# Fitting a nanobody to a helical face of an eclosion hormone-like protein

This site, on an eclosion hormone-like protein from Rhipicephalinae ticks, mixes two kinds of chemistry. Its helices expose methionine, isoleucine and valine right beside glutamates, so a binder has to cover greasy side chains while leaving the carboxylates either water or a polar partner.

Target sequence: MTWKPQLNWACVAIAVVHLVAARISTRLPEATMICIENCGQCKIMYGEYFDGGKCAEECVSTVGYIQPDCDIADTIIKYLRRKP

Starting nanobody: QVQLVESGGGLVQAGGSLRLSCAASGSTSGIFAMGWYRQAPGKQRDFLAVILSSGGANYADSVKGRFTISRDNAKNTAYLQMNSLKVEDTAVYYCAALGAWYELPRYWGQGTQVTVSS

Computed backbone of the complex, before any changes:
């Protein structure tokens, strides 16, 4: 079962569902992975304008502290670039 | 879809080492991160390490210095080198892969058992 694109999923401690699952809930020890997943979502939303690599590298270096949110410009503006 | 297959688990004495492998197959072009988790009986699944396709890696504090994650991008395979193993490292170890695309869940392998005897 694939993840639905509703963004309230990104914030939900599960309902979701067994699968994500064998679990579906997000865990605090996974902050880096959640951060990286958010970068990927932003890359899908913004395509060539979004630097997913820089975003993911900063997730790793900050252990997920940066927490990008694709709906909140201030959290992602540094990863957006002008297309040449 | 992506399939992940872990290997390399087994029984090892405390102080010993094991190297786990996780081979990804299928539609692997969307994967930009691979990681390792473990779950001991009765406990939550714990994050251990993640590595990006660029080679950037991060570790849980509990294994930093003892475990090393690496990957071979040409083979779409991630490795976990586990040194100085302790009895508390006994768990089922799971590989995970991250695509970042809207409908992609985190992909999981079936798990491989690691048992550390004293």
């Amino acid at each position: 079962m694939t993840w639905k694109p509703q963004l309230n999923w990104a914030c939900v401690a599960i309902a979701v569902v067994h699968l994500v699952a064998a679990r579906i809930s997000t865990r605090l020890p996974e902050a880096t992975m959640i951060c990286i997943e958010n970068c990927g979502q932003c890359k899908i939303m913004y395509g060539e304008y979004f630097d997913g690599g820089k975003c993911a590298e900063e997730c790793v270096s900050t252990v997920g502290y940066i927490q990008p949110d694709c709906d909140i410009a201030d959290t992602i503006i540094k990863y957006l670039r002008r297309k040449p | 879809q992506v399939q992940l297959v872990e290997s390399g688990g087994g029984l090892v004495q405390a102080g010993g080492s094991l190297r786990l492998s996780c081979a990804a197959s299928g539609s692997t072009s969307g994967i930009f991160a691979m990681g390792w988790y473990r779950q001991a009986p009765g406990k939550q699944r714990d994050f251990l390490a993640v590595i990006l396709s660029s080679g950037g890696a991060n570790y849980a504090d509990s294994v930093k210095g003892r475990f090393t994650i690496s990957r071979d991008n040409a083979k779409n395979t991630a490795y976990l080198q586990m040194n100085s193993l302790k009895v508390e490292d006994t768990a089922v170890y799971y590989c995970a892969a991250l695509g970042a695309w809207y409908e992609l869940p985190r992909y999981w392998g079936q798990g491989t058992q690691v048992t550390v005897s004293s």

Numbering runs sequentially along each chain, with no antibody scheme, and residues belong to the nanobody unless marked as the target's. All structures and outcomes here are computed predictions, untested at the bench. Each candidate is made from and compared with the incumbent, the best design so far.

## 1. L98M

When L98M is applied, contact with the target should weaken. L98 in CDR3 rests on target M33, I36 and E37. Methionine is also hydrophobic, yet the complex cannot be modelled confidently, so leucine's branched shape may matter.

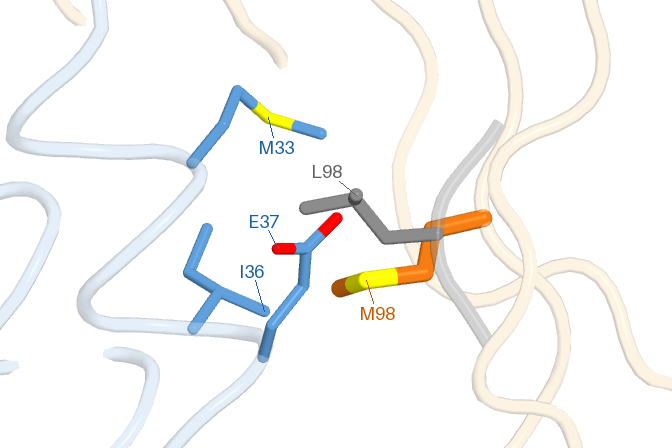
L98M, with the old side chain in gray, the new one in orange, and target M33, I36 and E37 in blue. Throughout, dashed lines are the polar contacts of just the one model drawn; the description keeps to bonds found in a majority of the models.

## 2. L52V

Predicted binding after L52V is reduced. L52 in CDR2 reaches from target I36 across to A56, E57 and V60. Valine, a carbon shorter, probably cannot span that patch, though no reliable pose emerges to confirm it.

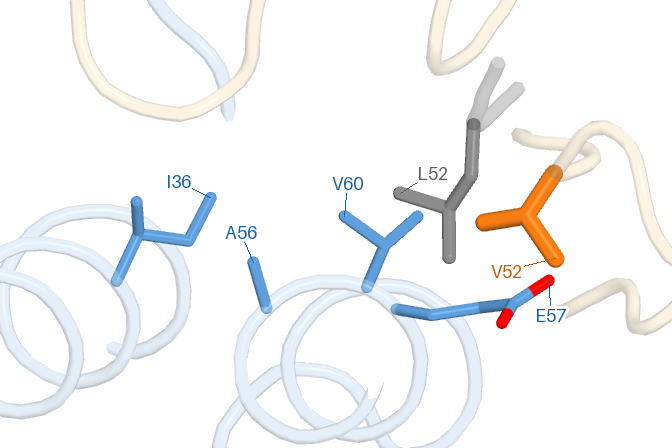
L52V beside target I36, A56, E57 and V60.

## 3. V50M and Y102F

If V50M and Y102F are introduced, the expected result is impaired binding. V50 in CDR2 meets target M33, and Y102 in CDR3 meets target I44. One side chain lengthens and the other loses a hydroxyl, but the docking becomes uncertain and neither can be blamed alone.

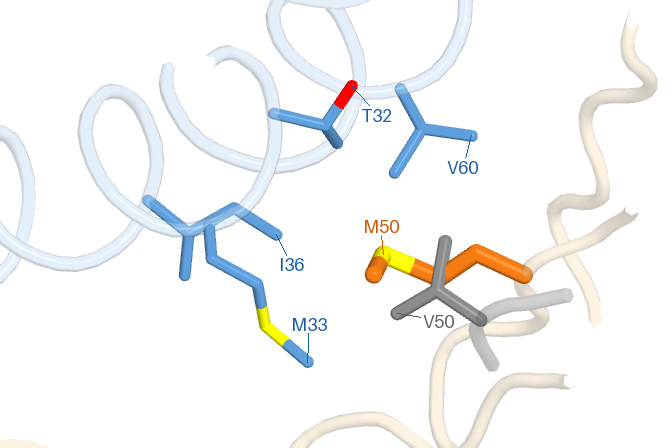
V50M beside target T32, M33, I36 and V60.

## 4. L98D

Following L98D, the modelled complex shows impaired binding and no dependable geometry. Aspartate would withdraw hydrophobic cover from target M33 and I36 and put a negative charge beside target E37, both plausible penalties.

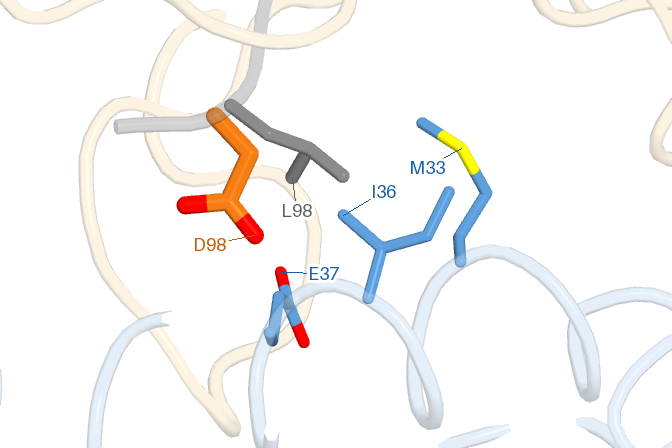
L98D laid onto the incumbent's pose, with target M33, I36 and E37.

## 5. N58W

Introduced into this binder, N58W is a predicted setback. N58 in CDR2 hydrogen-bonds to the backbone of target V60. Tryptophan finds no convincing placement, perhaps because the indole is too bulky here.

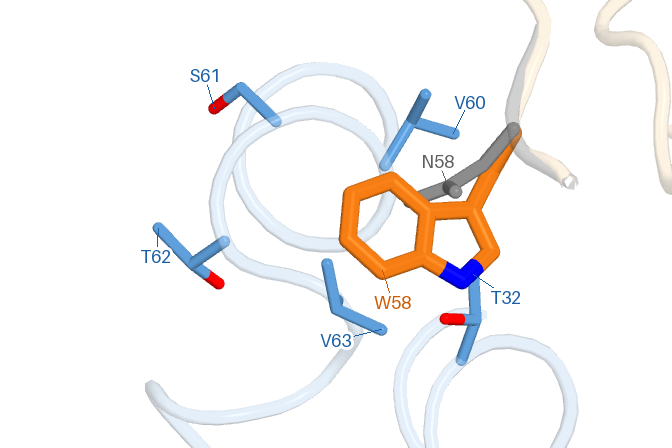
N58W laid onto the incumbent's pose, with target T32, V60, S61, T62 and V63.

## 6. L98Y and Y102V

Incorporating L98Y and Y102V is expected to reduce affinity. A ring at 98 could crowd target M33, I36 and E37, while valine at 102 could fall short of target I44. With the pose unresolved, both remain conjecture.

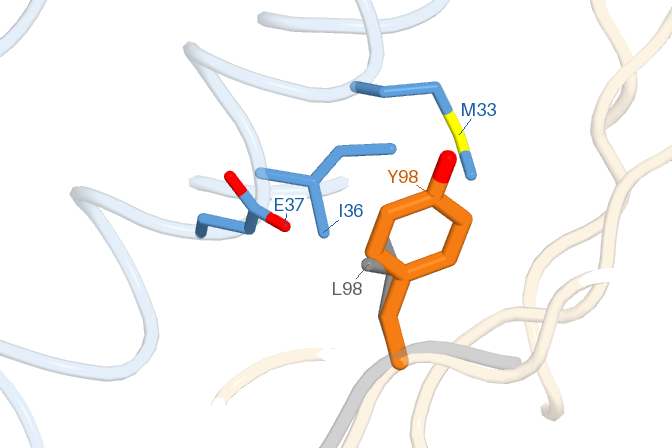
L98Y laid onto the incumbent's pose, with target M33, I36 and E37.

## 7. S54K, A100S and R106N

When S54K, A100S and R106N are applied, binding should weaken. In the incumbent, S54 hydrogen-bonds to target E57, A100 grazes target I44, and R106 lies against target M33 while forming salt bridges with target E30 and E37. The candidate cannot be placed reliably. Losing arginine's charge is a reasonable suspect, though it is not isolated here.

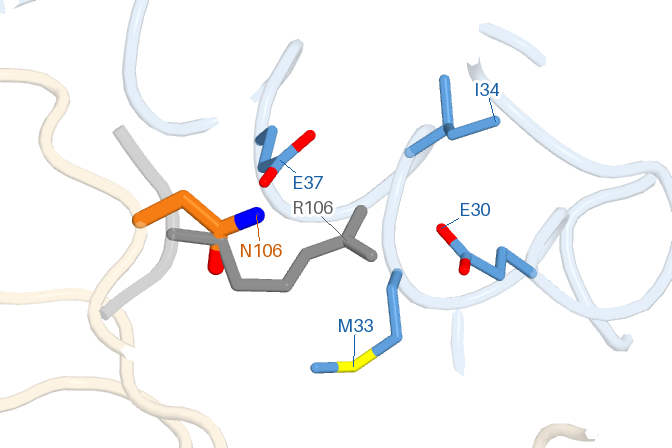
R106N laid onto the incumbent's pose, with target E30, M33, I34 and E37.

## 8. A100V and W101G

Computed binding after A100V and W101G is reduced, and the pose is uncertain. Glycine removes the indole that covers target K43 and I44. Valine, replacing an alanine that only brushes target I44, may be too short to compensate.

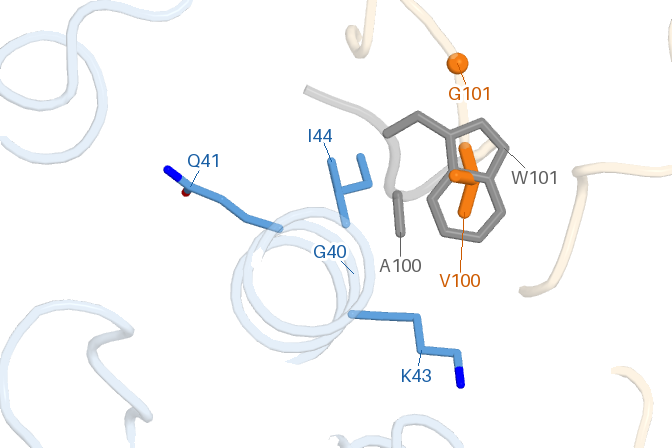
A100V and W101G laid onto the incumbent's pose, with target G40, Q41, K43 and I44.

## 9. G56S

If G56S is introduced, the prediction is improved binding. G56 in CDR2 hardly engages target E57 and V60, whereas serine hydrogen-bonds to that glutamate. Giving the carboxylate another small polar partner probably explains the gain, and this candidate replaces the starting design as incumbent.

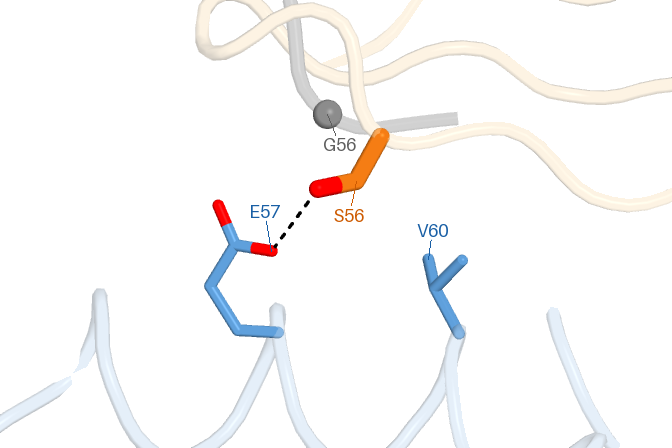
G56S beside target E57 and V60.

## 10. F32I

Following F32I, the modelled complex shows improved binding. F32 in CDR1 lies against target I36 and A56, while isoleucine only skims target I36. Elsewhere, L104 leaves target E37, but V50 and N58 settle onto target T32, with N58 adding a hydrogen bond. Removing the ring may let CDR2 seat better. I32 is carried forward.

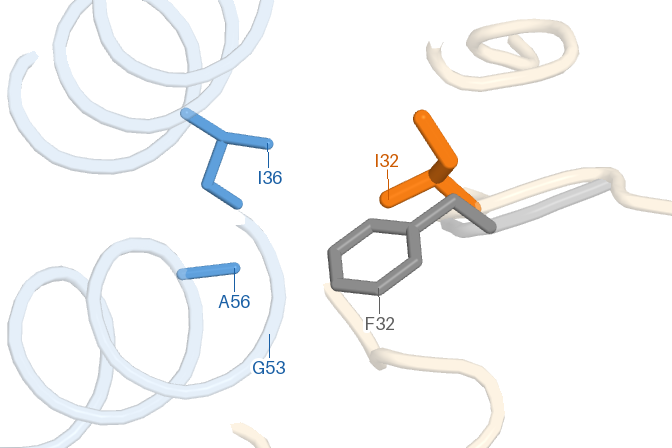
F32I beside target I36, G53 and A56.

## 11. A100I

Introduced into the incumbent, A100I is a large predicted setback. Neither side chain makes sustained contact with the target, and N58 loses its hydrogen bond and packing with target T32. The effect looks indirect, and the contacts do not readily explain its size.

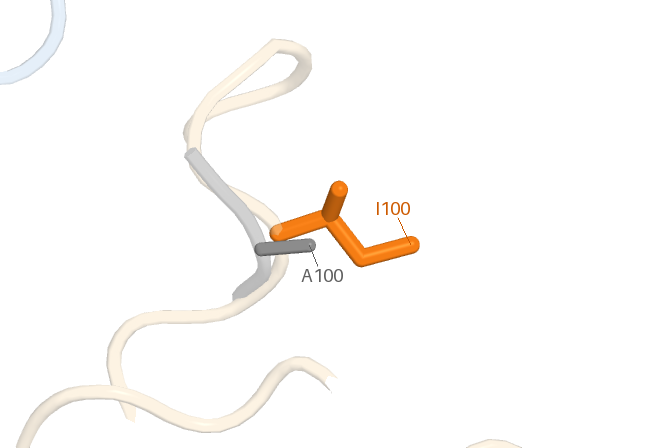
A100I, with no target residue near enough to draw.

## 12. A100I and W101G

Incorporating A100I and W101G is expected to reduce affinity sharply. In this incumbent, W101 spreads over target C39, G40, K43, G52 and A56. Afterwards, G101 merely grazes target I44, and I100 target K43, so little seems to replace the indole. I32 gains packing on target I36, but F47 loses target E30, and target T32 loses V50's packing and N58's hydrogen bond.

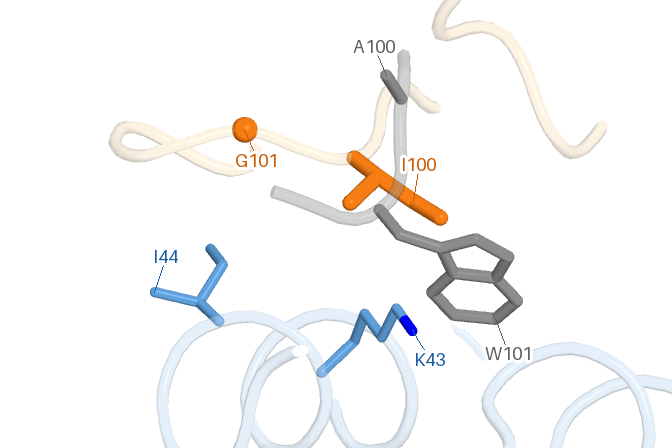
A100I and W101G near target K43 and I44, with the old binder laid onto the new pose.

## 13. A100I, Y102E and P105I

When A100I, Y102E and P105I are applied, binding should strengthen. I100 now lies on target G40, K43 and I44, W101 withdraws from target C39, G40 and K43, and L104 regains target E37. E102, like the tyrosine, only brushes target I44, and position 105 still has no lasting contact.

Since A100I alone fares badly, its companions may reshape CDR3 so that isoleucine can reach the helix, for instance by lifting proline's backbone restraint. All three substitutions enter the incumbent.

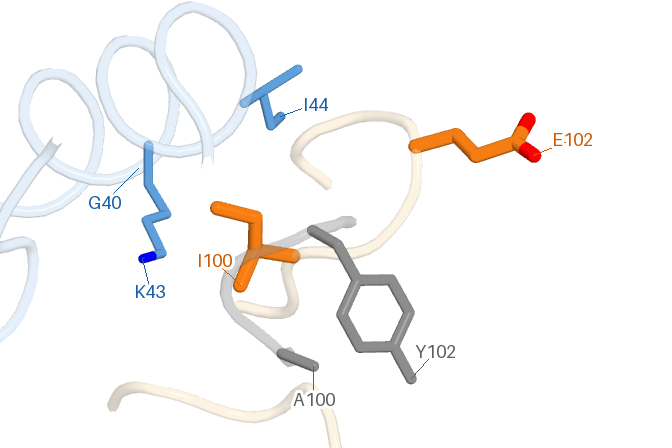
A100I and Y102E beside target G40, K43 and I44.

## 14. L104Y

Predicted binding after L104Y is greatly reduced. Tyrosine keeps leucine's contact with target E37, but V50 comes off target T32. The larger ring may shift the nanobody, although the local contacts offer little explanation.

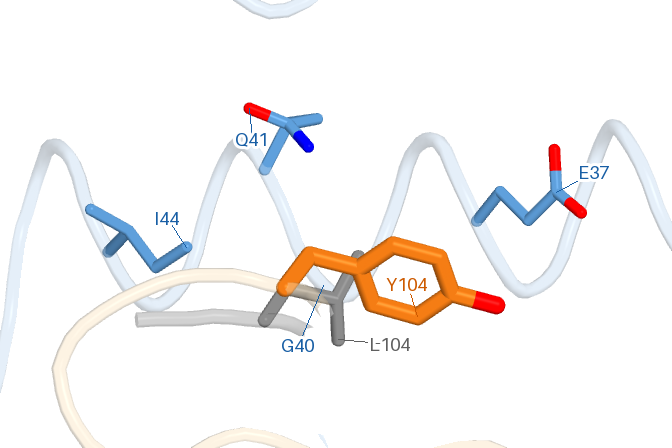
L104Y near target E37, G40, Q41 and I44, with the old binder laid onto the new pose.

## 15. L52V and L98S

If L52V and L98S are introduced, the expected result is severe impairment. V52 keeps target V60 but gives up target I36, A56 and E57. S98 hydrogen-bonds to target E37 but also abandons target I36, and L104 loses target E37. New packing of N58 on target V63 and R106 on target M33 does not compensate. Uncovering target I36 is probably the main cost.

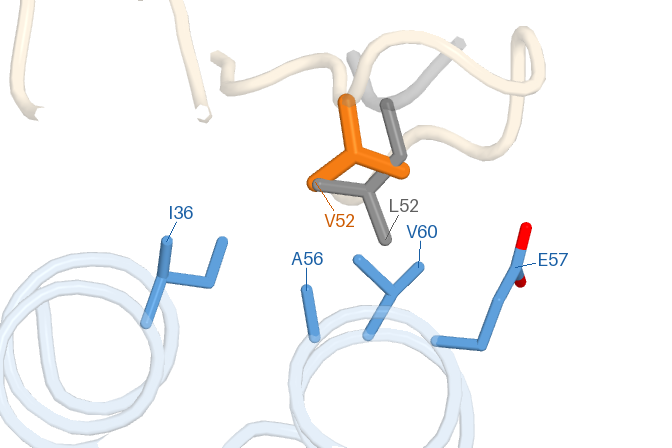
L52V beside target I36, A56, E57 and V60.

## 16. W101G

Following W101G, the modelled complex shows improved binding. By now the tryptophan only skims target I44, as does glycine. In candidates 8 and 12 the substitution removes a well-engaged indole, whereas here I100 already covers that surface. This may explain why glycine is tolerated, but the contacts do not explain the gain, and N58 even loses packing on target T32. G101 is retained.

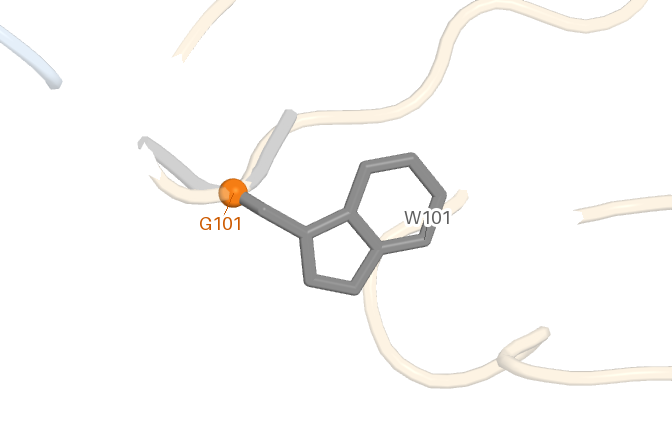
W101G, with no target residue near enough to draw.

## 17. N58A and I100L

Introduced together, N58A and I100L are a predicted improvement. A58 trades asparagine's hydrogen bond to the target V60 backbone, and its contact with target V63, for packing on target T32. L100 keeps target G40 and I44 and adds target K43. Either change in nonpolar fit could be responsible, and both pass into the incumbent.

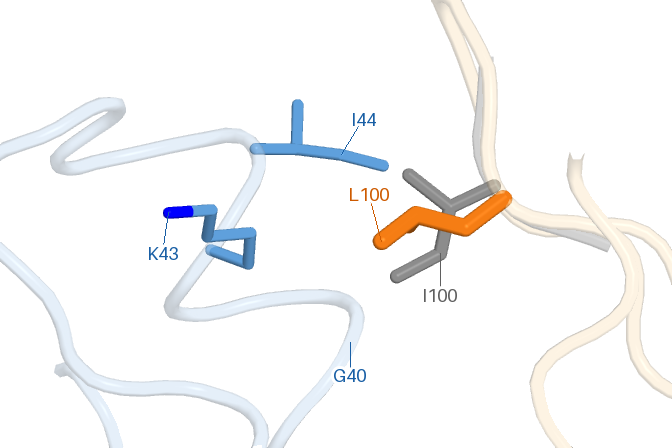
I100L beside target G40, K43 and I44.

## 18. L104N

Incorporating L104N is expected to reduce affinity greatly. Leucine lies along target E37 and Q41, whereas asparagine hydrogen-bonds to the target E37 backbone and touches target G40. A33 also gains contact with target I36. The new bond probably cannot repay the cost of desolvating an amide and losing leucine's packing.

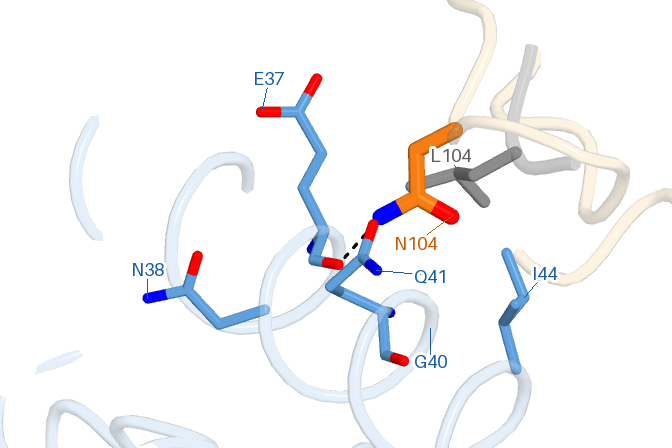
L104N beside target E37, N38, G40, Q41 and I44.

## 19. A33F and S54T

When A33F and S54T are applied, binding should weaken markedly. A33 in CDR1 just reaches target I36, and S54 hydrogen-bonds to target E57. A phenyl ring or an added methyl could crowd either spot, but no trustworthy pose is available to distinguish them.

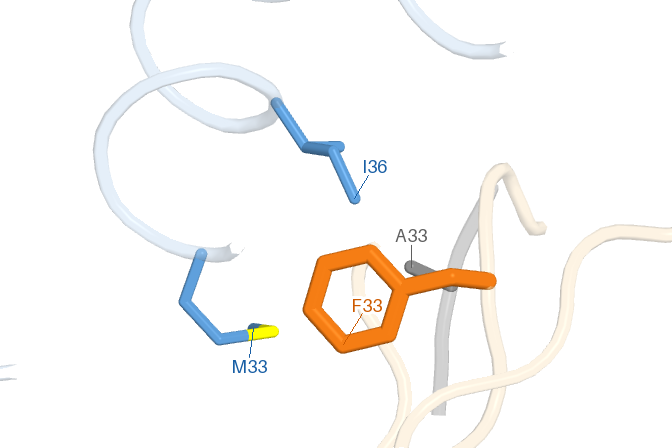
A33F beside target M33 and I36.

## The best design and what this target wants

Candidate 17 is the best overall, with a confidently modelled interface and far better predicted binding than the start. It carries F32I, G56S, N58A, A100L, W101G, Y102E and P105I.

Final sequence: QVQLVESGGGLVQAGGSLRLSCAASGSTSGIIAMGWYRQAPGKQRDFLAVILSSGSAAYADSVKGRFTISRDNAKNTAYLQMNSLKVEDTAVYYCAALGLGEELIRYWGQGTQVTVSS

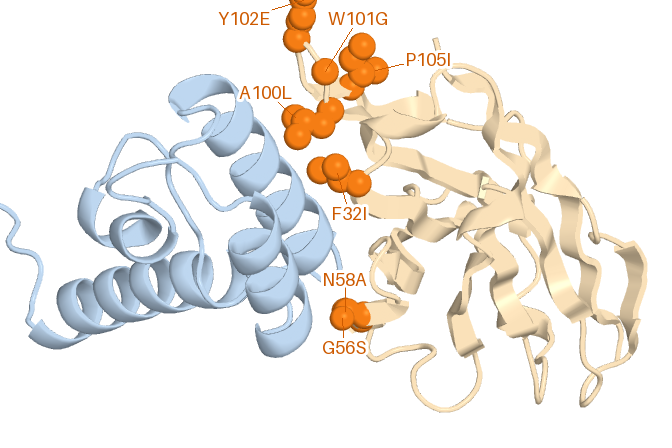
The final complex, with the target in pale blue, the nanobody in pale orange and side chains that differ from the start as orange spheres.

The predictions favor an aliphatic centre, with V50, L52 and L98 gathered around target I36 and extending to target M33 and V60. Leucine also suits position 104, against target E37 and Q41, and position 100, against target G40, K43 and I44, provided the surrounding loop brings it there. A small A58 sits on target T32, and framework F47 covers target P29 and E30.

They also favor polar partners for the glutamates. S54 and S56 hydrogen-bond to target E57, framework Y37 does the same for target E30, and R106 pairs with target E30 and E37.

They argue against shortening L52, against replacing L98 or L104 with polar or aromatic side chains, and against bulky rings at 32 and 58. Even methionine fares worse than leucine at 98, and a new hydrogen bond is no assurance of making up for lost packing. Removing W101 is favored only once its neighbour has taken over the surface it covers.